Edits to a minibinder against a Pseudomonas mosselii fimbrial protein

The target is a fimbrial protein from Pseudomonas mosselii: MTAPATSINVAYPGCTLKAPDTVQIPKTNANLLRSPGEFSSGTSFTLTLTCLPGIKARYSMTDVTDSGNRSSELGLIPDAESARGVALQIVDGSEPITFGEDSSSPSAINKRDFGVVPSGGVLSKVFSVRYIRSAGALAPGKVRSAASITMSYM

The starting design is an 80-residue minibinder: QERREEFFFNRYRFFYGNGIRVRIVFEAFPLSAPSNLREEVEDLEEVIREFEKRKDKSPAYQEQYEILLRQLEAYKARLQ

Predicted complex (target, then binder):
């Protein structure tokens, strides 16, 4: 099977996807996340796409710490001082993102709409990241993670 | 000249290529342990204010907000 000819969309070599290198999350008290599934309010961040107008874009996200992760709970980077019993969640509008394959394949599974590039050539989408209480014992500590965002253009 | 000033934002790095992939690091202050009831109330009040700022109408978000409000009332009752 070949990747679809338009899967890499190299026909759009001028597309630029801008993202923050690092998103800082405000201080949080562990006692506020009592039960699995509870979450903080979240911190917003923006992805900005610059492309020819009319391009339709879709995206998926991958947990950098575990490429097999198919849940909405983004794992923490392993560290002896890492917090336990918490994870992060990335939210698109009101919907938590489910993590998926790190592939530029145009597979429909886990691809989400980013939008259609408007006449000005710039399309922005706001996400948020929040704490979520996971299963297991809660322990304070470092909170650091990473996600990869992969685009598909049509 | 204006274009270069836009590129000096250290928070944003542009990943060059065909615009297909970026990576974002998420960092937080270390998750803290509880300190005392009064500080818990102050922290909880701040979190509730952050929930109120965000205009999220989803049922899950509203349910979480209501949980926090009930927690605050319980904590305040213990402070007398």
């Amino acid at each position: 099977m070949t990747a679809p000819a338009t899967s890499i969309n190299v026909a759009y070599p001028g597309c630029t996807l801008k993202a923050p290198d690092t998103v800082q999350i405000p201080k949080t008290n562990a006692n506020l996340l009592r039960s699995p599934g509870e979450f903080s309010s979240g911190t917003s961040f923006t992805l900005t796409l610059t492309c020819l107008p009319g391009i339709k874009a879709r995206y998926s996200m991958t947990d950098v710490t575990d490429s097999g992760n198919r849940s909405s709970e983004l794992g923490l980077i392993p560290d002896a001082e890492s917090a336990r019993g918490v994870a992060l969640q990335i939210v698109d509008g009101s919907e938590p993102i489910t993590f998926g394959e790190d592939s530029s394949s145009p597979s429909a599974i886990n691809k989400r709409d980013f939008g259609v590039v408007p006449s000005g050539g710039v399309l922005s989408k706001v996400f948020s990241v929040r704490y979520i209480r996971s299963a297991g014992a809660l322990a304070p500590g470092k909170v650091r993670s990473a996600a990869s965002i992969t685009m598909s253009y049509m | 000249q204006e274009r270069r000033e836009e590129f000096f934002f250290n928070r944003y790095r542009f990943f060059y290529g065909n615009g297909i992939r970026v990576r974002i690091v998420f960092e937080a202050f270390p998750l803290s342990a509880p300190s005392n009831l009064r500080e818990e109330v102050e922290d909880l009040e701040e979190v509730i204010r952050e929930f109120e700022k965000r205009k999220d109408k989803s049922p899950a978000y509203q349910e979480q907000y209501e949980i926090l409000l009930r927690q605050l009332e319980a904590y305040k009752a213990r402070l007398q």

The binder lays a strand, residues 20 to 28, between two target strands, making backbone hydrogen bonds to D21 through I25 on one side and V143 through M151 on the other. Binder V22, I24, F26 and A28 point into the hydrophobic groove between them. The following loop runs past target T28, A30 and G141, and two binder helices rest against the target surface from N29 to S41.

Every structure and every effect on binding described here is computed, not measured. Each mutant is compared with the parent, meaning the best design up to that point.

1. A to L at position 28, at the end of the binder strand, is computed to be unfavorable. Leucine keeps alanine's contacts with target I25 and V143 and also reaches Y131, but the pose shifts and binder F26 loses contact with target S145. The larger side chain probably fits only by displacing the strand.

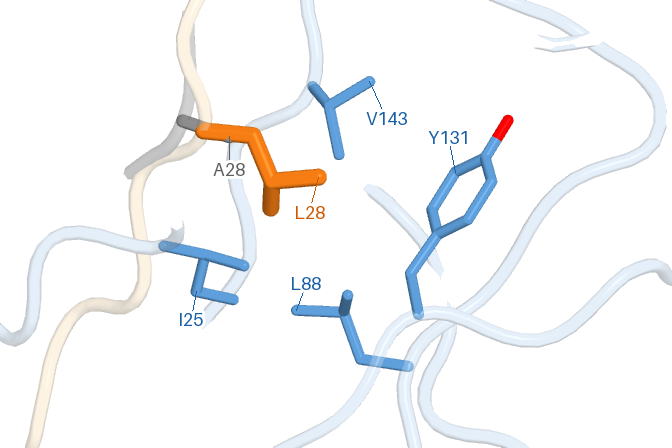
The A to L edit at position 28, with the old side chain in gray, the new one in orange, and target I25, L88, Y131 and V143 in blue. Only one of the repeated predictions is pictured each time, with dashes for its possible hydrogen bonds; the text counts only contacts that most of the models share.

2. With F to T at position 51, in the first helix, computed binding goes down. The phenyl ring lies across target F39, S40 and S41, whereas threonine, apparently too short, finds no lasting partner. New contacts elsewhere, including a salt bridge from binder D43 to target K27, do not make up the difference.

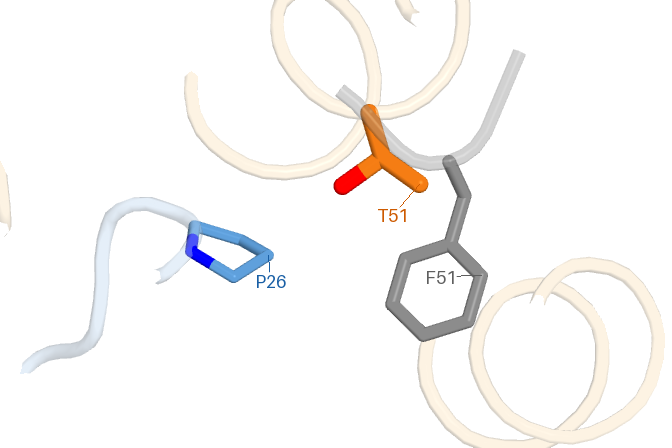
F to T at position 51, with the old binder overlaid on the new pose and target P26 drawn.

3. S to L at position 32, in the loop after the strand, scores far below the parent. Serine pairs its backbone with target T28 and A30 and makes a further hydrogen bond to the T28 backbone. Leucine has no hydroxyl to offer, but the mutant cannot be placed reliably on the target, so any structural explanation is tentative.

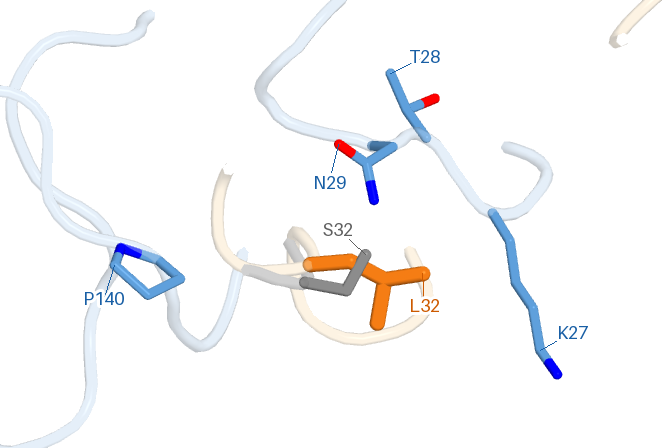
S to L at position 32, with target K27, T28, N29 and P140.

4. S to D at position 32 is expected to reduce affinity sharply. Aspartate forms a salt bridge with target K27 but gives up serine's hydrogen bonds to T28 and A30. The binder moves, and its L31 comes away from target T28 and P140. A charge pair seems a poor exchange for the bonds that position this loop.

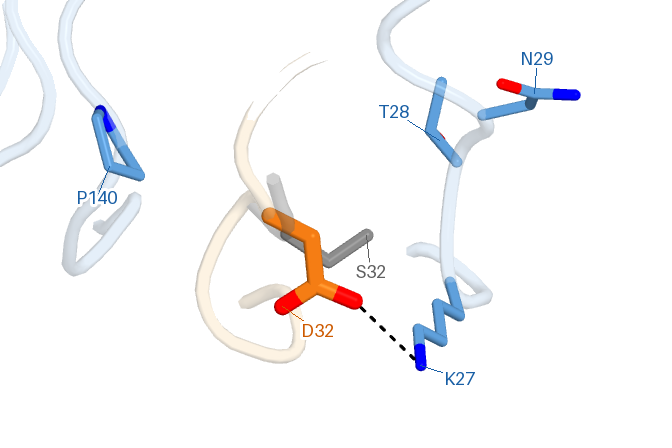
S to D at position 32, beside target K27, T28, N29 and P140.

5. L to M at position 31, in the same loop, is computed to be favorable, and this mutant becomes the parent. Methionine keeps leucine's contacts with target T28, A30, A83, V86 and Y131 and the backbone bond to G141, losing only P140. Binder Y61 also picks up target S41. The contacts change little, but a flexible, unbranched chain may settle into this pocket more easily.

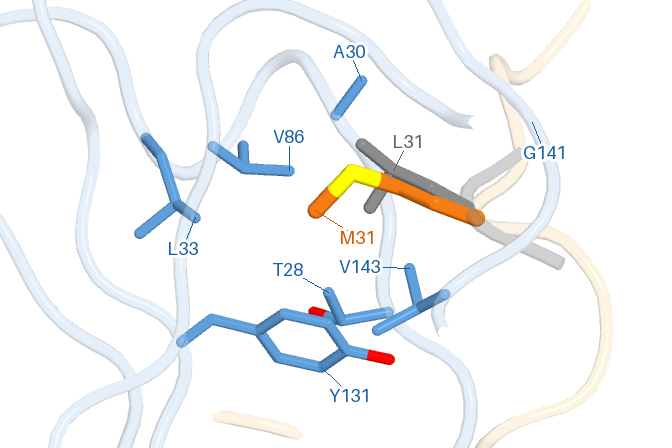
L to M at position 31, among target T28, A30, V86, Y131 and G141.

6. Computed binding goes down steeply with I to R at position 24, in the middle of the strand. Isoleucine sits against target F45 and I149 in the groove. Arginine leaves both for a salt bridge with target D21 and a hydrogen bond to the P20 backbone. The pose shifts, and binder V22 also loses target I149. The polar gains apparently cannot replace the hydrophobic packing.

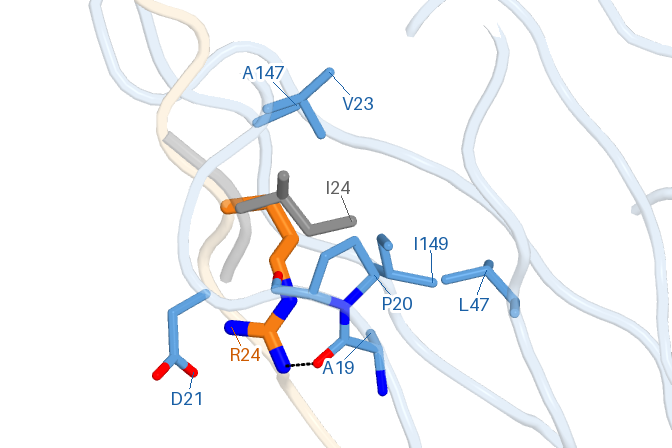
I to R at position 24, with target A19, P20, D21, A147 and I149.

7. S to N at position 58, in the loop between the helices, is computed to be strongly unfavorable. Either residue only grazes target S94, so the local contacts do not explain it. Further away, binder Y61 gains contacts, but binder D43 loses target N29 and binder R54 loses its hydrogen bond to target S44, which suggests an indirect cost.

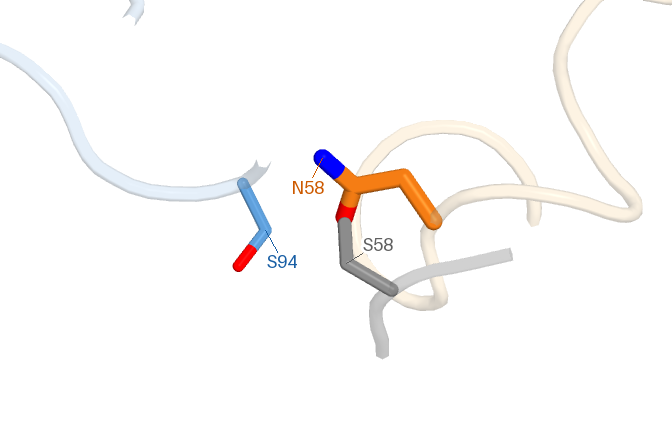
S to N at position 58, near target S94.

8. The mutant with Q to F at position 71, in the second helix, scores far below the parent. Both side chains lie against target R34, and binder R54 loses a hydrogen bond to the backbone of target G42. A polar amide may suit this spot better than a ring, though the contacts hardly account for so large a drop.

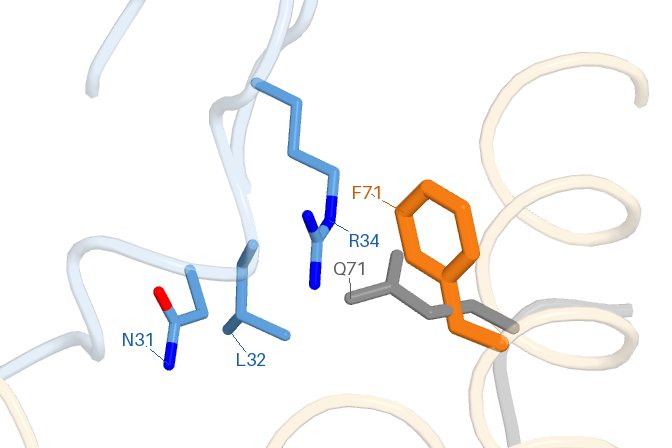
Q to F at position 71, with target N31, L32 and R34.

9. F to Y at position 14, in the loop before the strand, leaves computed binding about the same. Neither ring engages the target consistently, so the added hydroxyl presumably has nothing to act on. The parent keeps phenylalanine.

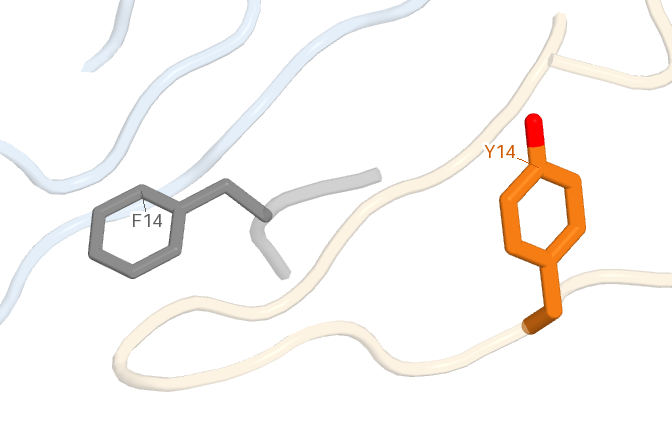
F to Y at position 14, with the old binder overlaid on the new pose and no target residue near enough to draw.

10. V to I at position 47, in the first helix, is expected to enhance affinity, and it joins M31 in the new parent. Valine touches target L32, while isoleucine, one carbon larger, reaches T28 as well and plausibly fills a small gap. The pose adjusts too: binder M31 leaves target Y131 and gains L138 and A139, and binder S32 trades its backbone bonds with target T28 and A30 for one to N31.

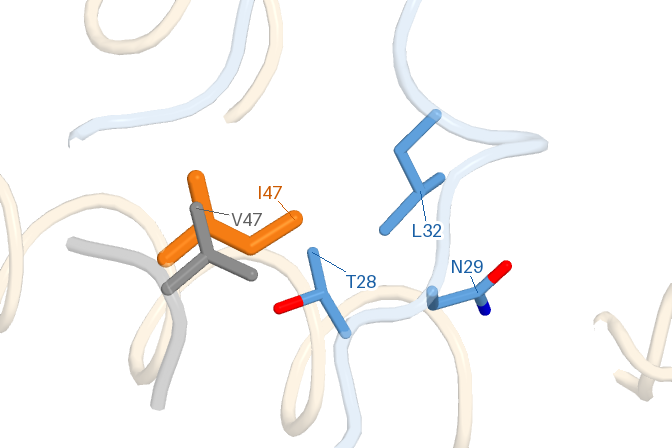
V to I at position 47, with target T28, N29 and L32.

11. I to R at position 24, now made in this parent, is computed to be strongly unfavorable. Arginine again abandons target F45 and I149, this time hydrogen bonding to the backbones of P20 and D21. The binder shifts, and its R21 loses the bond to target T150. The same result in two backgrounds argues that the groove needs a hydrophobic side chain here.

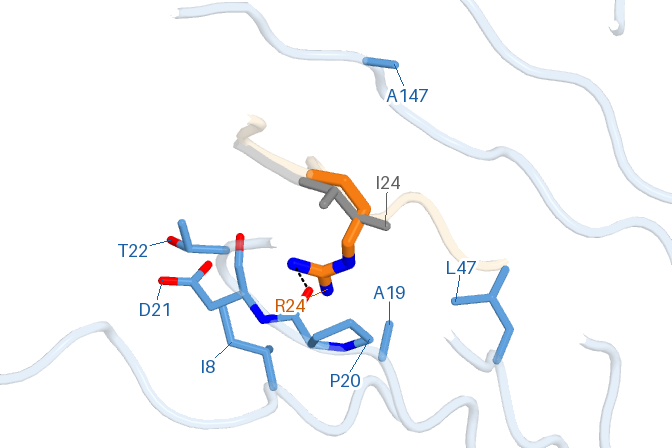
I to R at position 24, with target A19, P20, D21, T22 and A147.

12. With M to F at position 31, computed binding goes down a long way. The ring reaches target V143 but loses methionine's contacts with V86 and L138 and the backbone bond to G141. In the altered pose, binder F14 and F15 find the target, while binder I20 loses its packing against target M151 and Y153. The pocket seems to accommodate a rigid ring poorly.

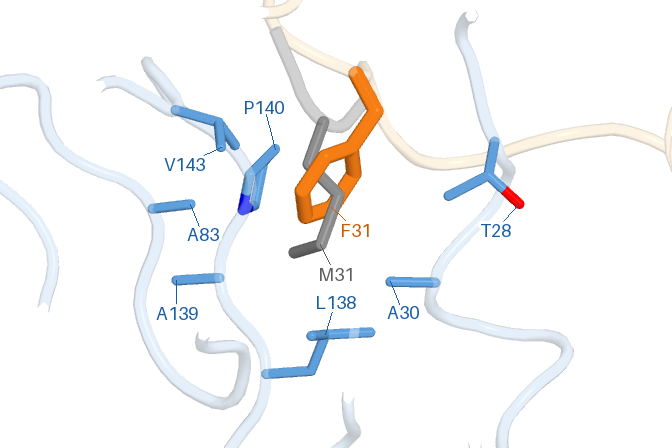
M to F at position 31, among target A30, A83, L138, A139, P140 and V143.

13. M to V at position 31 is expected to reduce affinity greatly. Valine preserves the backbone bond to target G141, but of the pocket residues it touches only A83, and the pose moves. It is probably too short. Together with the phenylalanine mutant, this suggests that length and shape matter here as well as hydrophobicity.

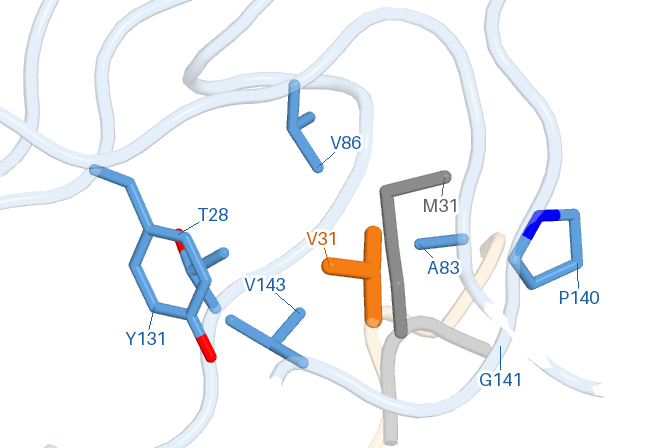
M to V at position 31, with target A83, V86, Y131, P140 and G141.

14. R to Q at position 54, just past the first helix, scores far below the parent. Arginine hydrogen bonds to target S44 and to the backbones of S41 and G42, whereas glutamine merely brushes the latter two. Binder I47 also loses target T28. Glutamine is polar, but it likely lacks the reach and the spread of donors to span this site.

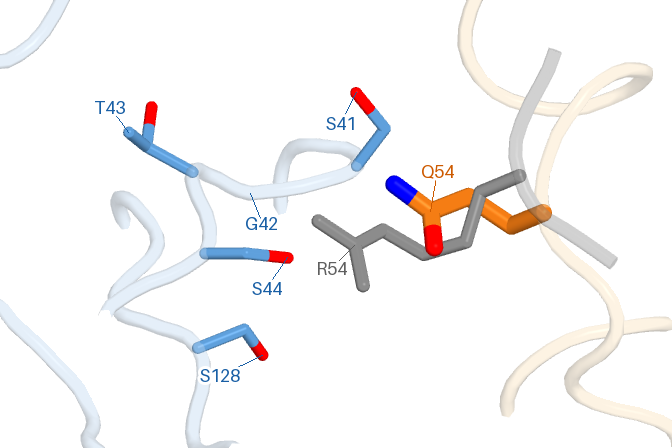
R to Q at position 54, with target S41, G42, T43 and S44.

15. G to H at position 19, just before the strand, is computed to be roughly neutral and is not kept. Glycine hardly meets the target, while histidine rests on target S104, T150 and S152. Next door, binder I20 gains target T16 but loses its packing against M151, so the changes may cancel.

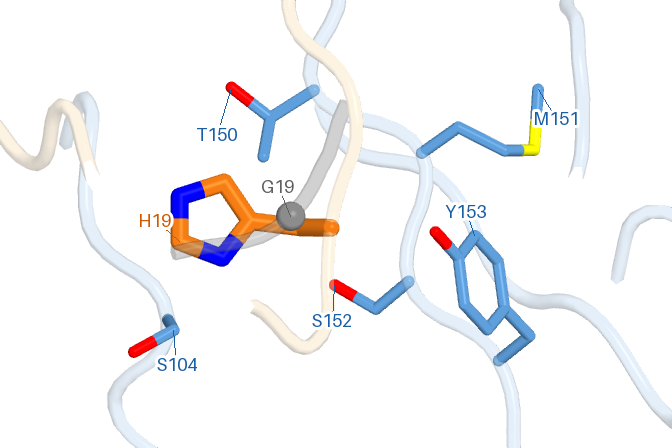
G to H at position 19, with target S104, T150, M151 and S152.

16. Computed binding goes down with F to P at position 29, just after the strand. Proline still contacts target K27, as phenylalanine does, but binder M31 loses target A139 and binder S32 loses its bond to target N31. Proline's constrained backbone may disturb the loop that follows it.

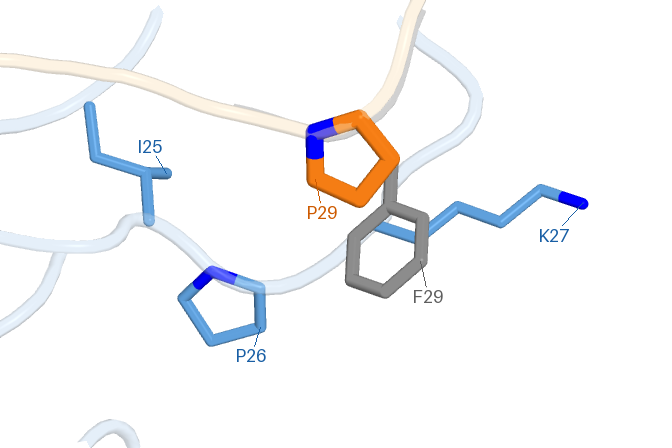
F to P at position 29, beside target I25, P26 and K27.

17. F to L at position 9, in the N-terminal loop, scores about level with the parent and is not carried forward. Neither residue has a persistent contact with the target, which fits a position contributing little to the interface.

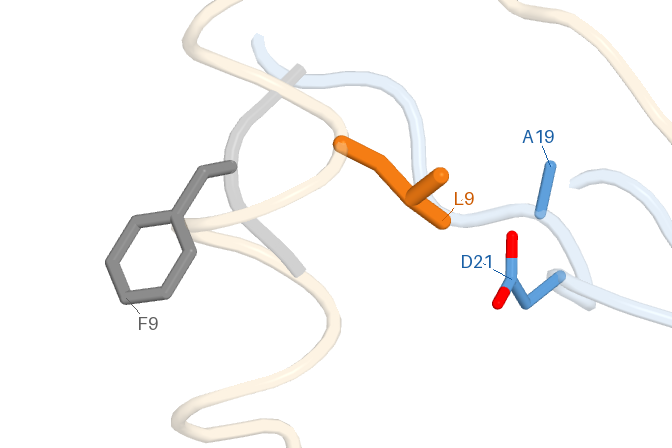
F to L at position 9, with target A19 and D21.

18. E to M at position 50, in the first helix, is computed to be very unfavorable. Glutamate only skims target S41, and methionine holds no contact. Yet the pose changes, and binder R21, F26 and F29 lose contacts with target T150, S145 and K27, respectively. Why the edit acts at such a distance is not evident.

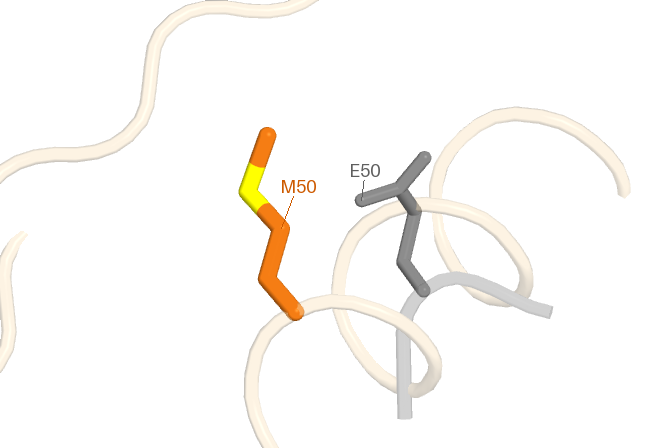
E to M at position 50, with the old binder overlaid on the new pose and no target residue within drawing range.

19. I to E at position 20, at the start of the strand, is expected to reduce affinity substantially. Glutamate retains isoleucine's contacts with target L17, M151 and Y153 and adds hydrogen bonds to Y153 and the L17 backbone. However, binder V22 loses target I149, and binder M31 loses target A83 and L138. Placing a charge among largely nonpolar neighbors probably costs more than the new bonds return.

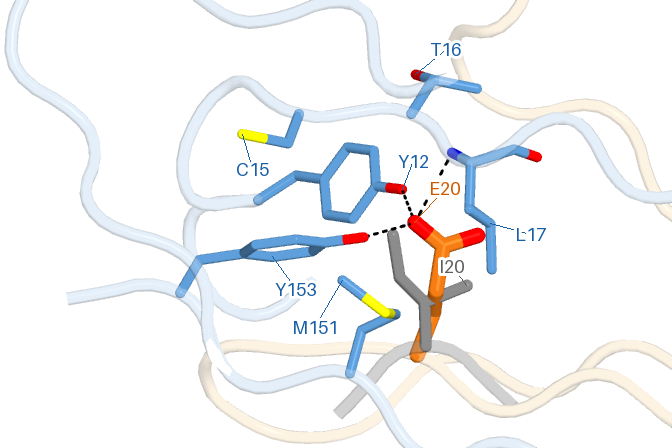
I to E at position 20, among target C15, T16, L17, M151 and Y153.

The best design overall carries L to M at position 31 and V to I at position 47, and it scores far above the start, with a confidently predicted interface: QERREEFFFNRYRFFYGNGIRVRIVFEAFPMSAPSNLREEVEDLEEIIREFEKRKDKSPAYQEQYEILLRQLEAYKARLQ

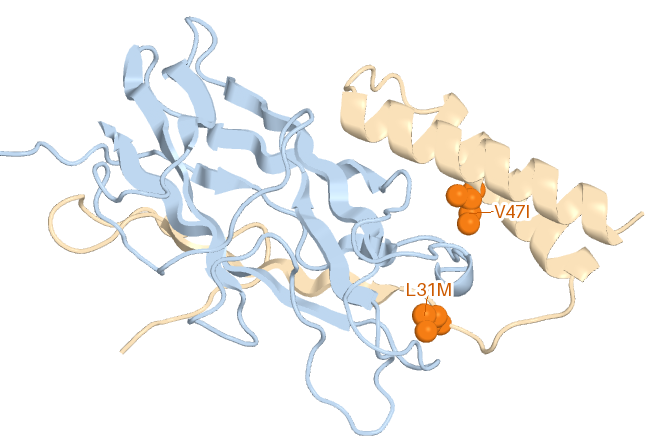
The whole final complex, with the target in pale blue, the binder in pale orange, and the changed side chains, M31 and I47, as orange spheres.

The predictions favor a binder whose strand pairs with both edges of the target's groove and fills it with nonpolar side chains: I20, V22, I24, F26 and a small A28. The roles of V22 and F26 rest on contacts alone, since neither is edited. Arginine at 24 and glutamate at 20 are strongly disfavored despite their new polar bonds, and leucine at 28 appears too bulky.

Beyond the strand, the predictions favor a long, flexible hydrophobic residue at binder position 31, where methionine does better than leucine and much better than valine or phenylalanine. Serine is preferred to leucine or aspartate at 32, and proline is best avoided at 29. On the helical side, they favor isoleucine at 47 against target T28 and L32, an aromatic ring at 51 over target F39 to S41, and arginine at 54 to reach target S41, G42 and S44.

Binder positions 9, 14 and 19 tolerate the edits tried, with no predicted gain. Sparse contact does not make a position safe to change, however: the predictions strongly favor keeping binder E50, S58 and Q71 over the replacements tested.